# An antibody Fv against a Microviridae nonstructural protein

The target was a nonstructural protein from Microviridae sp., or possibly one domain of it: MEKINVYTVQDLKAQQWLEPMCMTEFQVDEWLFSAVNDLKTDWNKYSSDFVLFEMGSFDPISGELLLTTKKALRSLSSYKKQEA

The starting antibody Fv was: VH: QVQLQQSDAELVKPGASVKISCKASGYTLYFPGMHWAKQKPEQGLEWIGYINADEGIIKYNEKFKGKATLTADKSSSTAYMQLNSLTSEDSAVYFCKRQGDFHWGQGTTLTVSS VL: DIQMTQSPASLSVSVGETVTITCRASENIKKKLAWYQQKQGKSPQLLVYAANNLMDGVPSRFSGSGSGTQYSLKINSLQSEDFGSYYCQHESDTTLTFGGGTRLEIK

Structure prediction before any mutation:
Amino acid sequence: MEKINVYTVQDLKAQQWLEPMCMTEFQVDEWLFSAVNDLKTDWNKYSSDFVLFEMGSFDPISGELLLTTKKALRSLSSYKKQEA
Amino acid sequence: QVQLQQSDAELVKPGASVKISCKASGYTLYFPGMHWAKQKPEQGLEWIGYINADEGIIKYNEKFKGKATLTADKSSSTAYMQLNSLTSEDSAVYFCKRQGDFHWGQGTTLTVSS
Amino acid sequence: DIQMTQSPASLSVSVGETVTITCRASENIKKKLAWYQQKQGKSPQLLVYAANNLMDGVPSRFSGSGSGTQYSLKINSLQSEDFGSYYCQHESDTTLTFGGGTRLEIK
């Protein structure tokens, strides 16, 4: 059973938040792994200046959106490939 | 909500070995790196090492080389730490933490007693 | 390897007092510092991330500050539920570094 969460990203330098997105945990991890390792993005260059948050859930059967207290999950640097 | 589930507390005799697990829920495609830390009763946190099975990287705090062995099973999203030649100095709570993540496993208490 | 020096190691204080806990890094860690609270028998719980960003749900009497090598956690008007241990933590690419911890005891 795939749980759909509401995610956002905090830009620590700009003091701004990305528009929220409804995704499964697998979807957000796949997206961020791709985005953070794209050499053309600010997220690749400055990954430690961004933080992933969970802020709620969405029930695709009932259509209910539940917002919760924002919970800091991890720095986007956690998605950046390490050099061997 | 805890996203990391560690194995149950262990009571073992000196000289034995133990293997502690840390299961990351919710993803199997990407296994981010995992840190392990030790905390003796009423004492501070001490970093043991790091493993990233996808990238083939393992790094140990020099103090724990020979004591700890880190492994991972990507298909089950589980990291393991084996502790060898146990003594009373190994009695502690052991935590896992995903690389870059702000949340910790619930801890596994190890008691080494004769 | 980065070293983190946390002080004081312990404090015995009354409810209502203001406390300041400090961490000094052996090199510039560029605000990559977190503050955790830990209650007896529990995992560390995040209070502050990236030096000065308060986690939602954490009381506003907590605040973090600092840059470069010097960082502080301040607790204004201490409450009885604030007693416990506090740790600063820095994470580099493949290592974690902890401050030695501060045990906060209510007088």
């Amino acid at each position: 059973m795939e749980k759909i969460n509401v995610y956002t990203v905090q830009d620590l330098k700009a003091q701004q938040w990305l528009e929220p997105m409804c995704m499964t945990e697998f979807q957000v991890d796949e997206w961020l792994f791709s985005a953070v390792n794209d050499l053309k993005t600010d997220w690749n260059k400055y990954s430690s200046d961004f933080v992933l948050f969970e802020m709620g859930s969405f029930d695709p059967i009932s259509g209910e959106l539940l917002l919760t207290t924002k919970k800091a999950l991890r720095s986007l640097s956690s998605y950046k490939k390490q050099e061997a | 909500q805890v996203q990391l589930q560690q194995s149950d507390a262990e009571l073992v005799k000196p000289g034995a070995s133990v293997k502690i697990s840390c299961k990351a829920s919710g993803y199997t495609l990407y296994f981010p790196g995992m840190h392990w830390a030790k905390q003796k009763p009423e004492q501070g946190l001490e970093w043991i090492g790091y493993i990233n099975a996808d990238e083939g990287i393992i790094k140990y705090n020099e103090k724990f080389k020979g004591k700890a062995t880190l492994t991972a099973d990507k298909s089950s999203s589980t990291a393991y730490m084996q502790l060898n030649s146990l003594t009373s100095e190994d009695s502690a709570v052991y935590f896992c933490k995903r690389q870059g993540d702000f949340h910790w496993g619930q801890g596994t208490t190890l008691t080494v007693s004769s | 390897d980065i070293q983190m020096t946390q002080s004081p190691a312990s404090l015995s204080v009354s409810v209502g007092e203001t406390v300041t806990i400090t961490c000094r890094a052996s090199e510039n860690i560029k605000k990559k510092l977190a503050w955790y609270q830990q209650k007896q028998g529990k995992s560390p719980q995040l209070l502050v991330y990236a030096a000065n960003n308060l986690m939602d749900g954490v009381p506003s009497r907590f605040s973090g500050s600092g840059s470069g090598t010097q960082y502080s956690l301040k607790i204004n008007s201490l409450q009885s539920e604030d007693f416990g241990s506090y740790y600063c933590q820095h994470e580099s690419d493949t290592t974690l570094t902890f401050g030695g911890g501060t045990r906060l005891e209510i007088k």

Binder residues carry the prefix HC (heavy chain) or LC (light chain), and residues without a prefix belong to the target. Numbering runs sequentially along each chain and follows no antibody scheme. All structures and binding effects described here were predicted by computation, and none was measured.

## The site

In the starting model, CDR-H3 lay along the target strand from K71 to S75, making backbone hydrogen bonds with it. CDR-H1 met the helical residues F26, E30 and F33, while CDR-H2 reached the tail from K81 to A84. The light chain covered a patch formed by Q10, V51, F53 and A72, along with the loop at T69 and K70.

Each mutant was made from the best design so far, the incumbent, and compared with it.

## LC Y49D

The framework residue LC Y49 hydrogen-bonded to Q10 and rested against Q10, V51, F53 and A72. With aspartate in its place, the mutant was a far poorer predicted binder. It could not be placed reliably on the target, so its contacts were unknown. The mutation probably stripped the cover from a largely nonpolar patch and introduced a charge that was costly to bury.

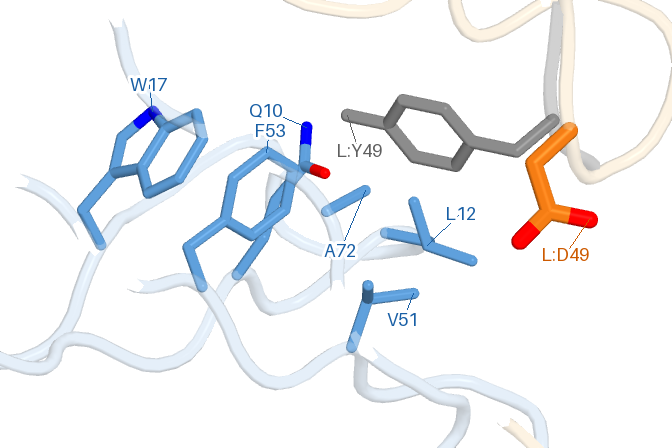
LC Y49D laid onto the earlier design's pose near Q10, V51, F53 and A72, with the old side chain gray, the new one orange and target residues blue. In every panel, a dashed line is a polar contact in that particular model; only those that persist from model to model count as bonds in the text.

## LC Y49W

Tryptophan was tried at the same position, offering Q10, V51, F53 and A72 a larger aromatic ring. This mutant scored far below the incumbent and gave no trustworthy binding geometry. Aromatic character alone seemed insufficient: the indole may have been too bulky, and it lacked the tyrosine hydroxyl.

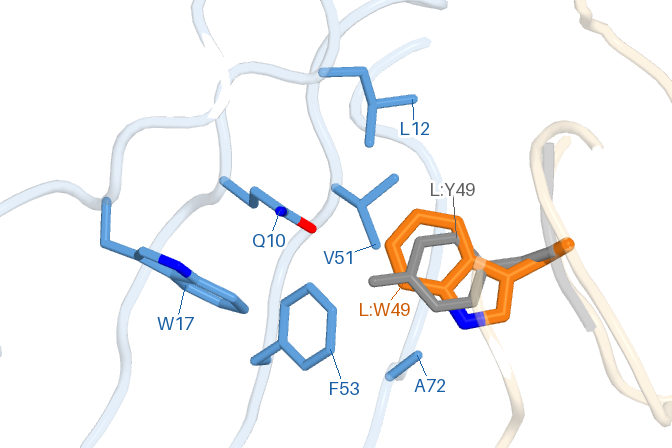
LC Y49W beside target residues Q10, V51, F53 and A72.

## HC G26L and LC Y49S

Leucine replaced HC G26, which grazed E25, and serine replaced LC Y49 over the patch around V51 and F53. The pair made a much poorer predicted binder, and the starting design remained the incumbent. Again no dependable pose emerged. The two effects could not be separated, but all three substitutions at LC 49 were consistent with a need for tyrosine's particular shape and reach.

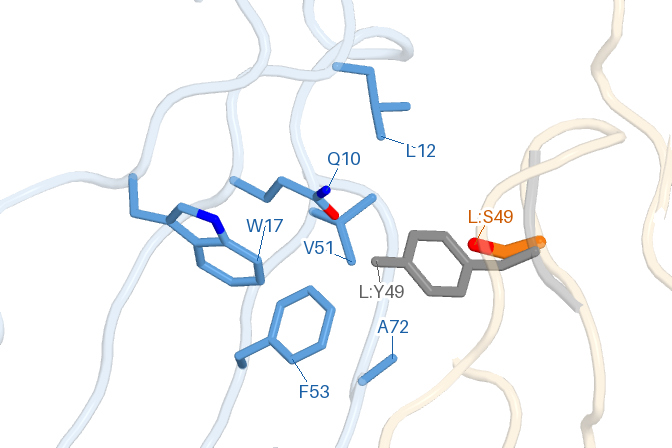
LC Y49S laid onto the earlier design's pose, with Q10, V51, F53 and A72.

## HC G100K

HC G100 in CDR-H3, which shared a backbone hydrogen bond with S75, was changed to lysine. The mutant scored above the starting design and became the incumbent. Lysine kept the backbone bond, added a hydrogen bond to S77 and lay against S78. The gain plausibly came from reaching a polar surface that glycine could not touch, and perhaps from a less flexible loop.

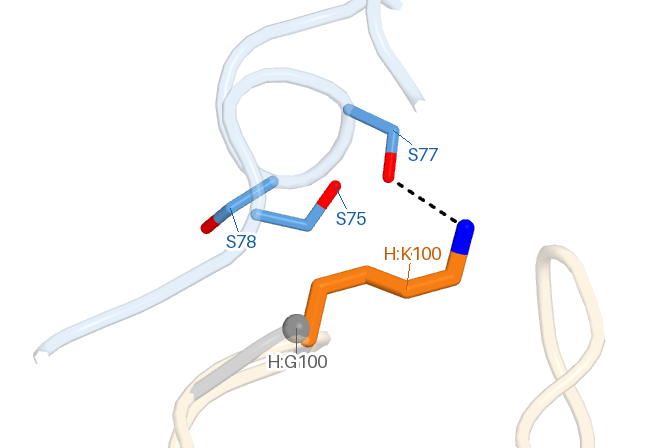
HC G100K with target residues S75, S77 and S78.

## HC Y30D

In CDR-H1, HC Y30 leaned on F33. Exchanging it for aspartate gave a poorer predicted binder. The short carboxylate hardly reached F33, and elsewhere HC Q99 lost a backbone hydrogen bond to S78, although LC D93 gained contact with Q82. Loss of packing between two aromatic rings was the likeliest cause.

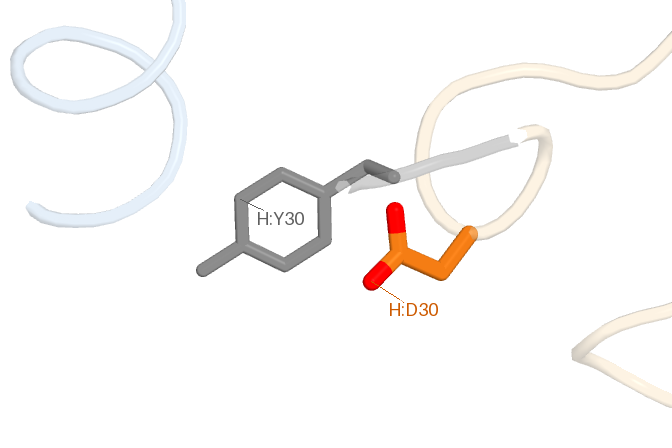
HC Y30D, with the old binder laid onto the new pose and no target residue near enough to be drawn.

## HC D101S and LC D93A

This mutant put serine in place of HC D101, which lay against R74 in a salt bridge, and alanine in place of LC D93, which only brushed Q82. It scored below the incumbent. HC S101 hydrogen-bonded to the L73 backbone, but the salt bridge was gone, as was the bond from HC K100 to S77. LC A93 remained marginal. The lost ion pair was the more natural explanation, though neither mutation was tested alone.

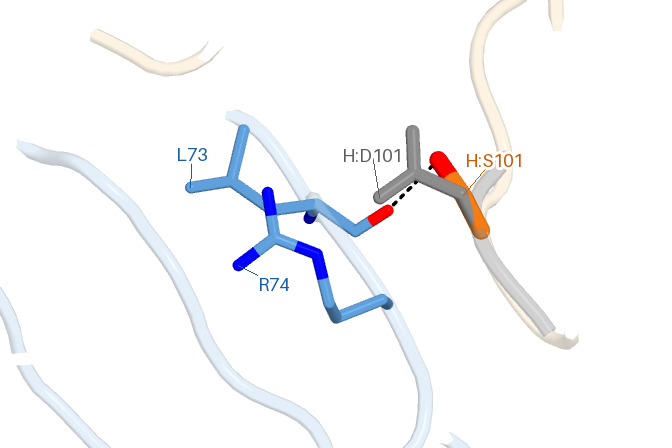
HC D101S next to L73 and R74 of the target.

## HC Q99A and HC K100G

HC Q99, whose backbone bonded to S78, became alanine, while HC K100, in contact with S75, S77 and S78, reverted to glycine. The result was a poorer predicted binder. Both new residues made only glancing contacts, and the hydrogen bonds from these positions disappeared. This agreed with the earlier benefit of a side chain at HC 100, although the alanine may have contributed.

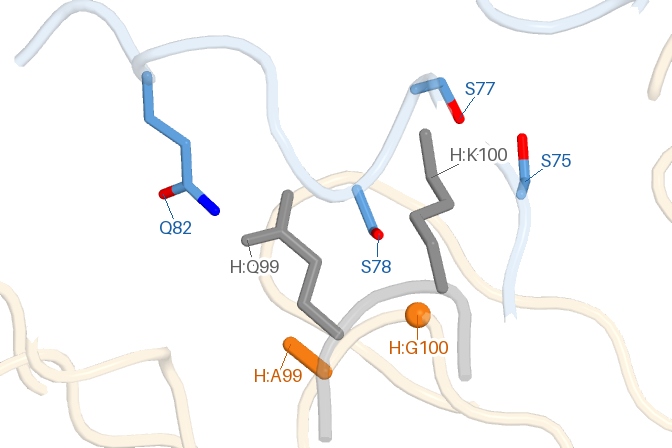
HC K100G and HC Q99A with S75, S77, S78 and Q82.

## HC N52Y and LC K32E

Two residues at the fringe of the interface changed together: HC N52, just touching Q82, to tyrosine, and LC K32, just touching S48, to glutamate. This mutant was a better predicted binder, and both mutations were carried forward alongside HC G100K.

HC Y52 settled against Q82, whereas LC E32 still scarcely met S48. HC Y30 gained contact with Y79. Meanwhile HC E55 lost its packing on K81 and Q82 and its bond to the Q82 backbone, and came near the like charge of E83. The ring's broad contact with Q82 may have outweighed these costs, but a contribution from the light-chain charge reversal could not be excluded.

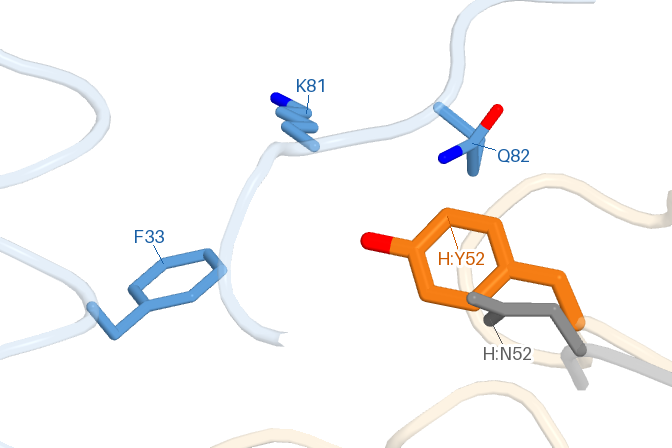
HC N52Y among target residues F33, K81 and Q82.

## HC I57V and HC F102L

Valine replaced HC I57, which touched Q82 and A84. Leucine replaced HC F102, which lay along A72, L73 and R74 and shared a backbone hydrogen bond with L73. Together they scored below the incumbent.

HC L102 kept the same partners, but HC V57 retained only A84, and HC H103 lost its packing on L73. New contacts elsewhere, with E25, K81 and Q82, did not compensate. Either smaller side chain could have loosened the fit.

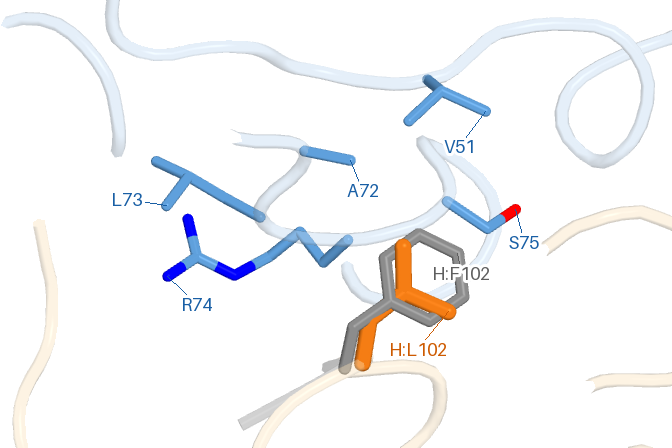
HC F102L with V51 and the target strand from A72 to S75.

## HC F102L

The leucine mutation was then made alone, removing the ring that lay along A72, L73 and R74. The mutant was a poorer predicted binder, so this change carried a cost of its own. Its packing partners and backbone bond were unchanged, and the contacts therefore did not explain the result. A flat ring may simply have fitted the strand more closely than a branched chain.

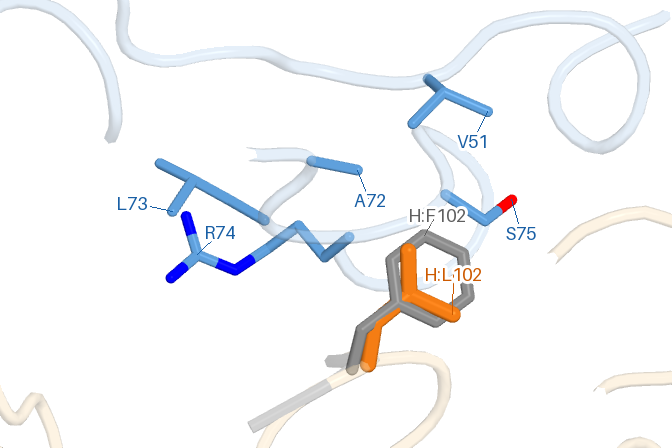
HC F102L beside V51, A72, L73, R74 and S75.

## HC K100E

In the incumbent's model, HC K100 bonded through its backbone to S75 and rested on S77 and S78. Reversing its charge with glutamate left the mutant about level with the incumbent, and lysine was retained. Glutamate preserved all of those contacts, with a few shifts elsewhere, including new contacts to E25, F26 and the K70 backbone. The position appeared to reward a side chain long enough to reach the serines, whichever charge it bore.

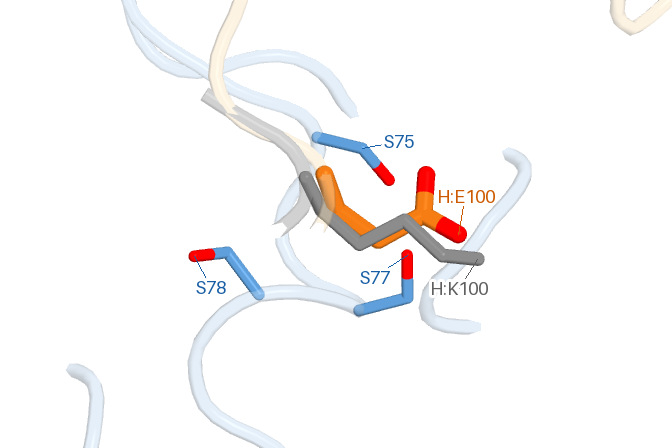
HC K100E facing S75, S77 and S78.

## LC D56E

LC D56 in CDR-L2 touched T69 and K70 and formed a salt bridge with the latter. Lengthening it to glutamate made no appreciable difference to predicted binding, so the aspartate stayed. LC E56 kept these interactions and added a hydrogen bond to the K70 backbone, one that aspartate also made in some models. The flexible target lysine could presumably accommodate either acid.

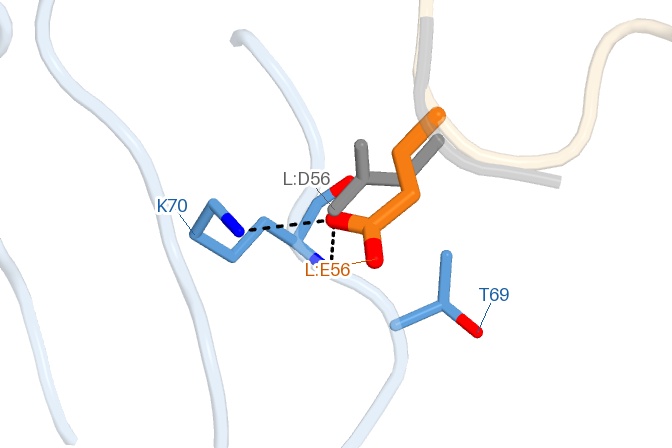
LC D56E with target residues T69 and K70.

## HC Y52L and HC F102W

HC Y52, lying against Q82, became leucine, and HC F102, on the strand from A72 to R74, became tryptophan. The mutant scored below the incumbent. Leucine still touched Q82, and tryptophan kept the strand contacts while extending to V51 and S75, but HC Y30 lost Y79. A wider footprint at one position did not ensure a better design, and the effect of the tryptophan itself remained unresolved.

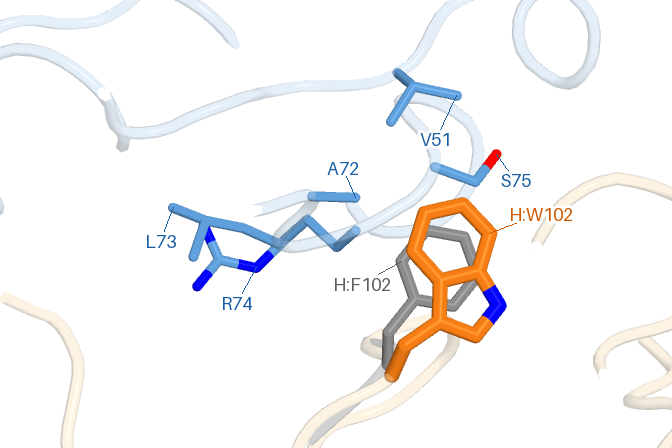
HC F102W with V51 and target residues A72 to S75.

## HC Y52L

Here leucine replaced the tyrosine against Q82, with no accompanying mutation. A poorer predicted binder resulted. Contact with Q82 persisted, but HC H103 lost its bond to the A72 backbone, and LC D56 traded contact with T69 for a bond to the K70 backbone. HC E55 moved clear of E83, to no net benefit. The tyrosine evidently mattered, perhaps because its flat, polar-tipped ring suited the polar tail better than an aliphatic group did.

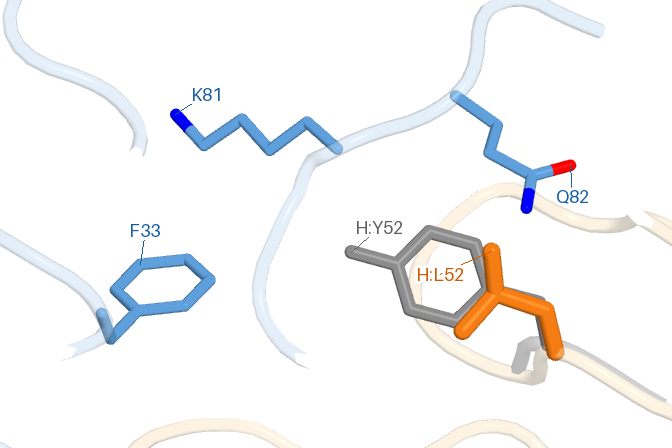
HC Y52L near F33, K81 and Q82.

## HC L29I and HC Y52F

Isoleucine took the place of HC L29, which touched E30, and phenylalanine that of HC Y52, on Q82. The combination scored below the incumbent. HC I29 still met E30, and HC F52 reached both K81 and Q82, so the contacts offered no clear cause. The missing hydroxyl or the altered branching at HC 29 could have been responsible.

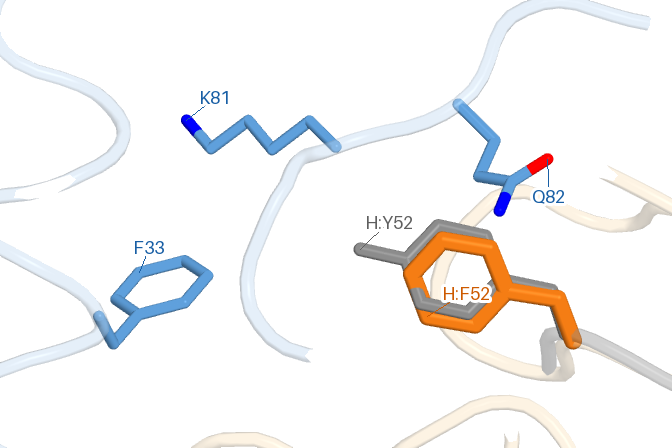
HC Y52F with target residues F33, K81 and Q82.

## HC Y52N and HC E55Y

HC Y52, on Q82, reverted to asparagine, while tyrosine replaced HC E55, which formed a salt bridge with K81 and sat near E83. This mutant was a poorer predicted binder and was set aside. HC N52 hydrogen-bonded to Q82 and HC Y55 lay against K81 and Q82, but the salt bridge was lost, along with the bond from HC H103 to A72. A ring at HC 55 apparently could not make up for removing both the ring at HC 52 and the acid.

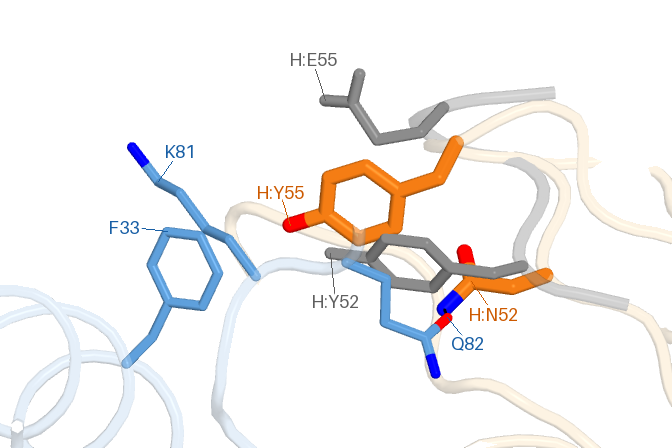
HC E55Y and HC Y52N beside F33, K81 and Q82.

## The resulting design

The best design overall carried HC N52Y, HC G100K and LC K32E: VH: QVQLQQSDAELVKPGASVKISCKASGYTLYFPGMHWAKQKPEQGLEWIGYIYADEGIIKYNEKFKGKATLTADKSSSTAYMQLNSLTSEDSAVYFCKRQKDFHWGQGTTLTVSS VL: DIQMTQSPASLSVSVGETVTITCRASENIKKELAWYQQKQGKSPQLLVYAANNLMDGVPSRFSGSGSGTQYSLKINSLQSEDFGSYYCQHESDTTLTFGGGTRLEIK

It was a far better predicted binder than the starting Fv, and its interface was modelled with moderate confidence.

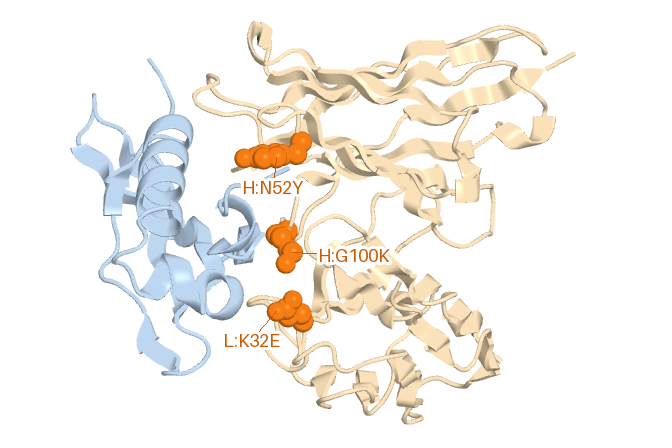
The whole final complex, with the target pale blue, the binder pale orange and the side chains that differ from the start as orange spheres.

## What the target wanted from a binder

The predictions favored a CDR-H3 held to L73 and S75 by backbone hydrogen bonds and reinforced by side chains. HC 100 did best with a long residue reaching S77 and S78, lysine and glutamate serving about equally. HC 102 preferred phenylalanine to leucine. An acid at HC 101, paired with R74, also appeared useful, though that evidence came from a double mutant.

Around this strand, the models favored three tyrosines: LC Y49 over Q10, V51, F53 and A72, HC Y30 against F33 and Y79, and HC Y52 against Q82. Either acid at LC 56 suited K70, while the separate value of LC E32 was unknown.

The predictions argued most strongly against replacing LC Y49, whether with a smaller residue or a larger ring. They also disfavored glycine at HC 100, aspartate at HC 30, and leucine in place of the rings at HC 52 and HC 102, even where leucine touched the same target residues.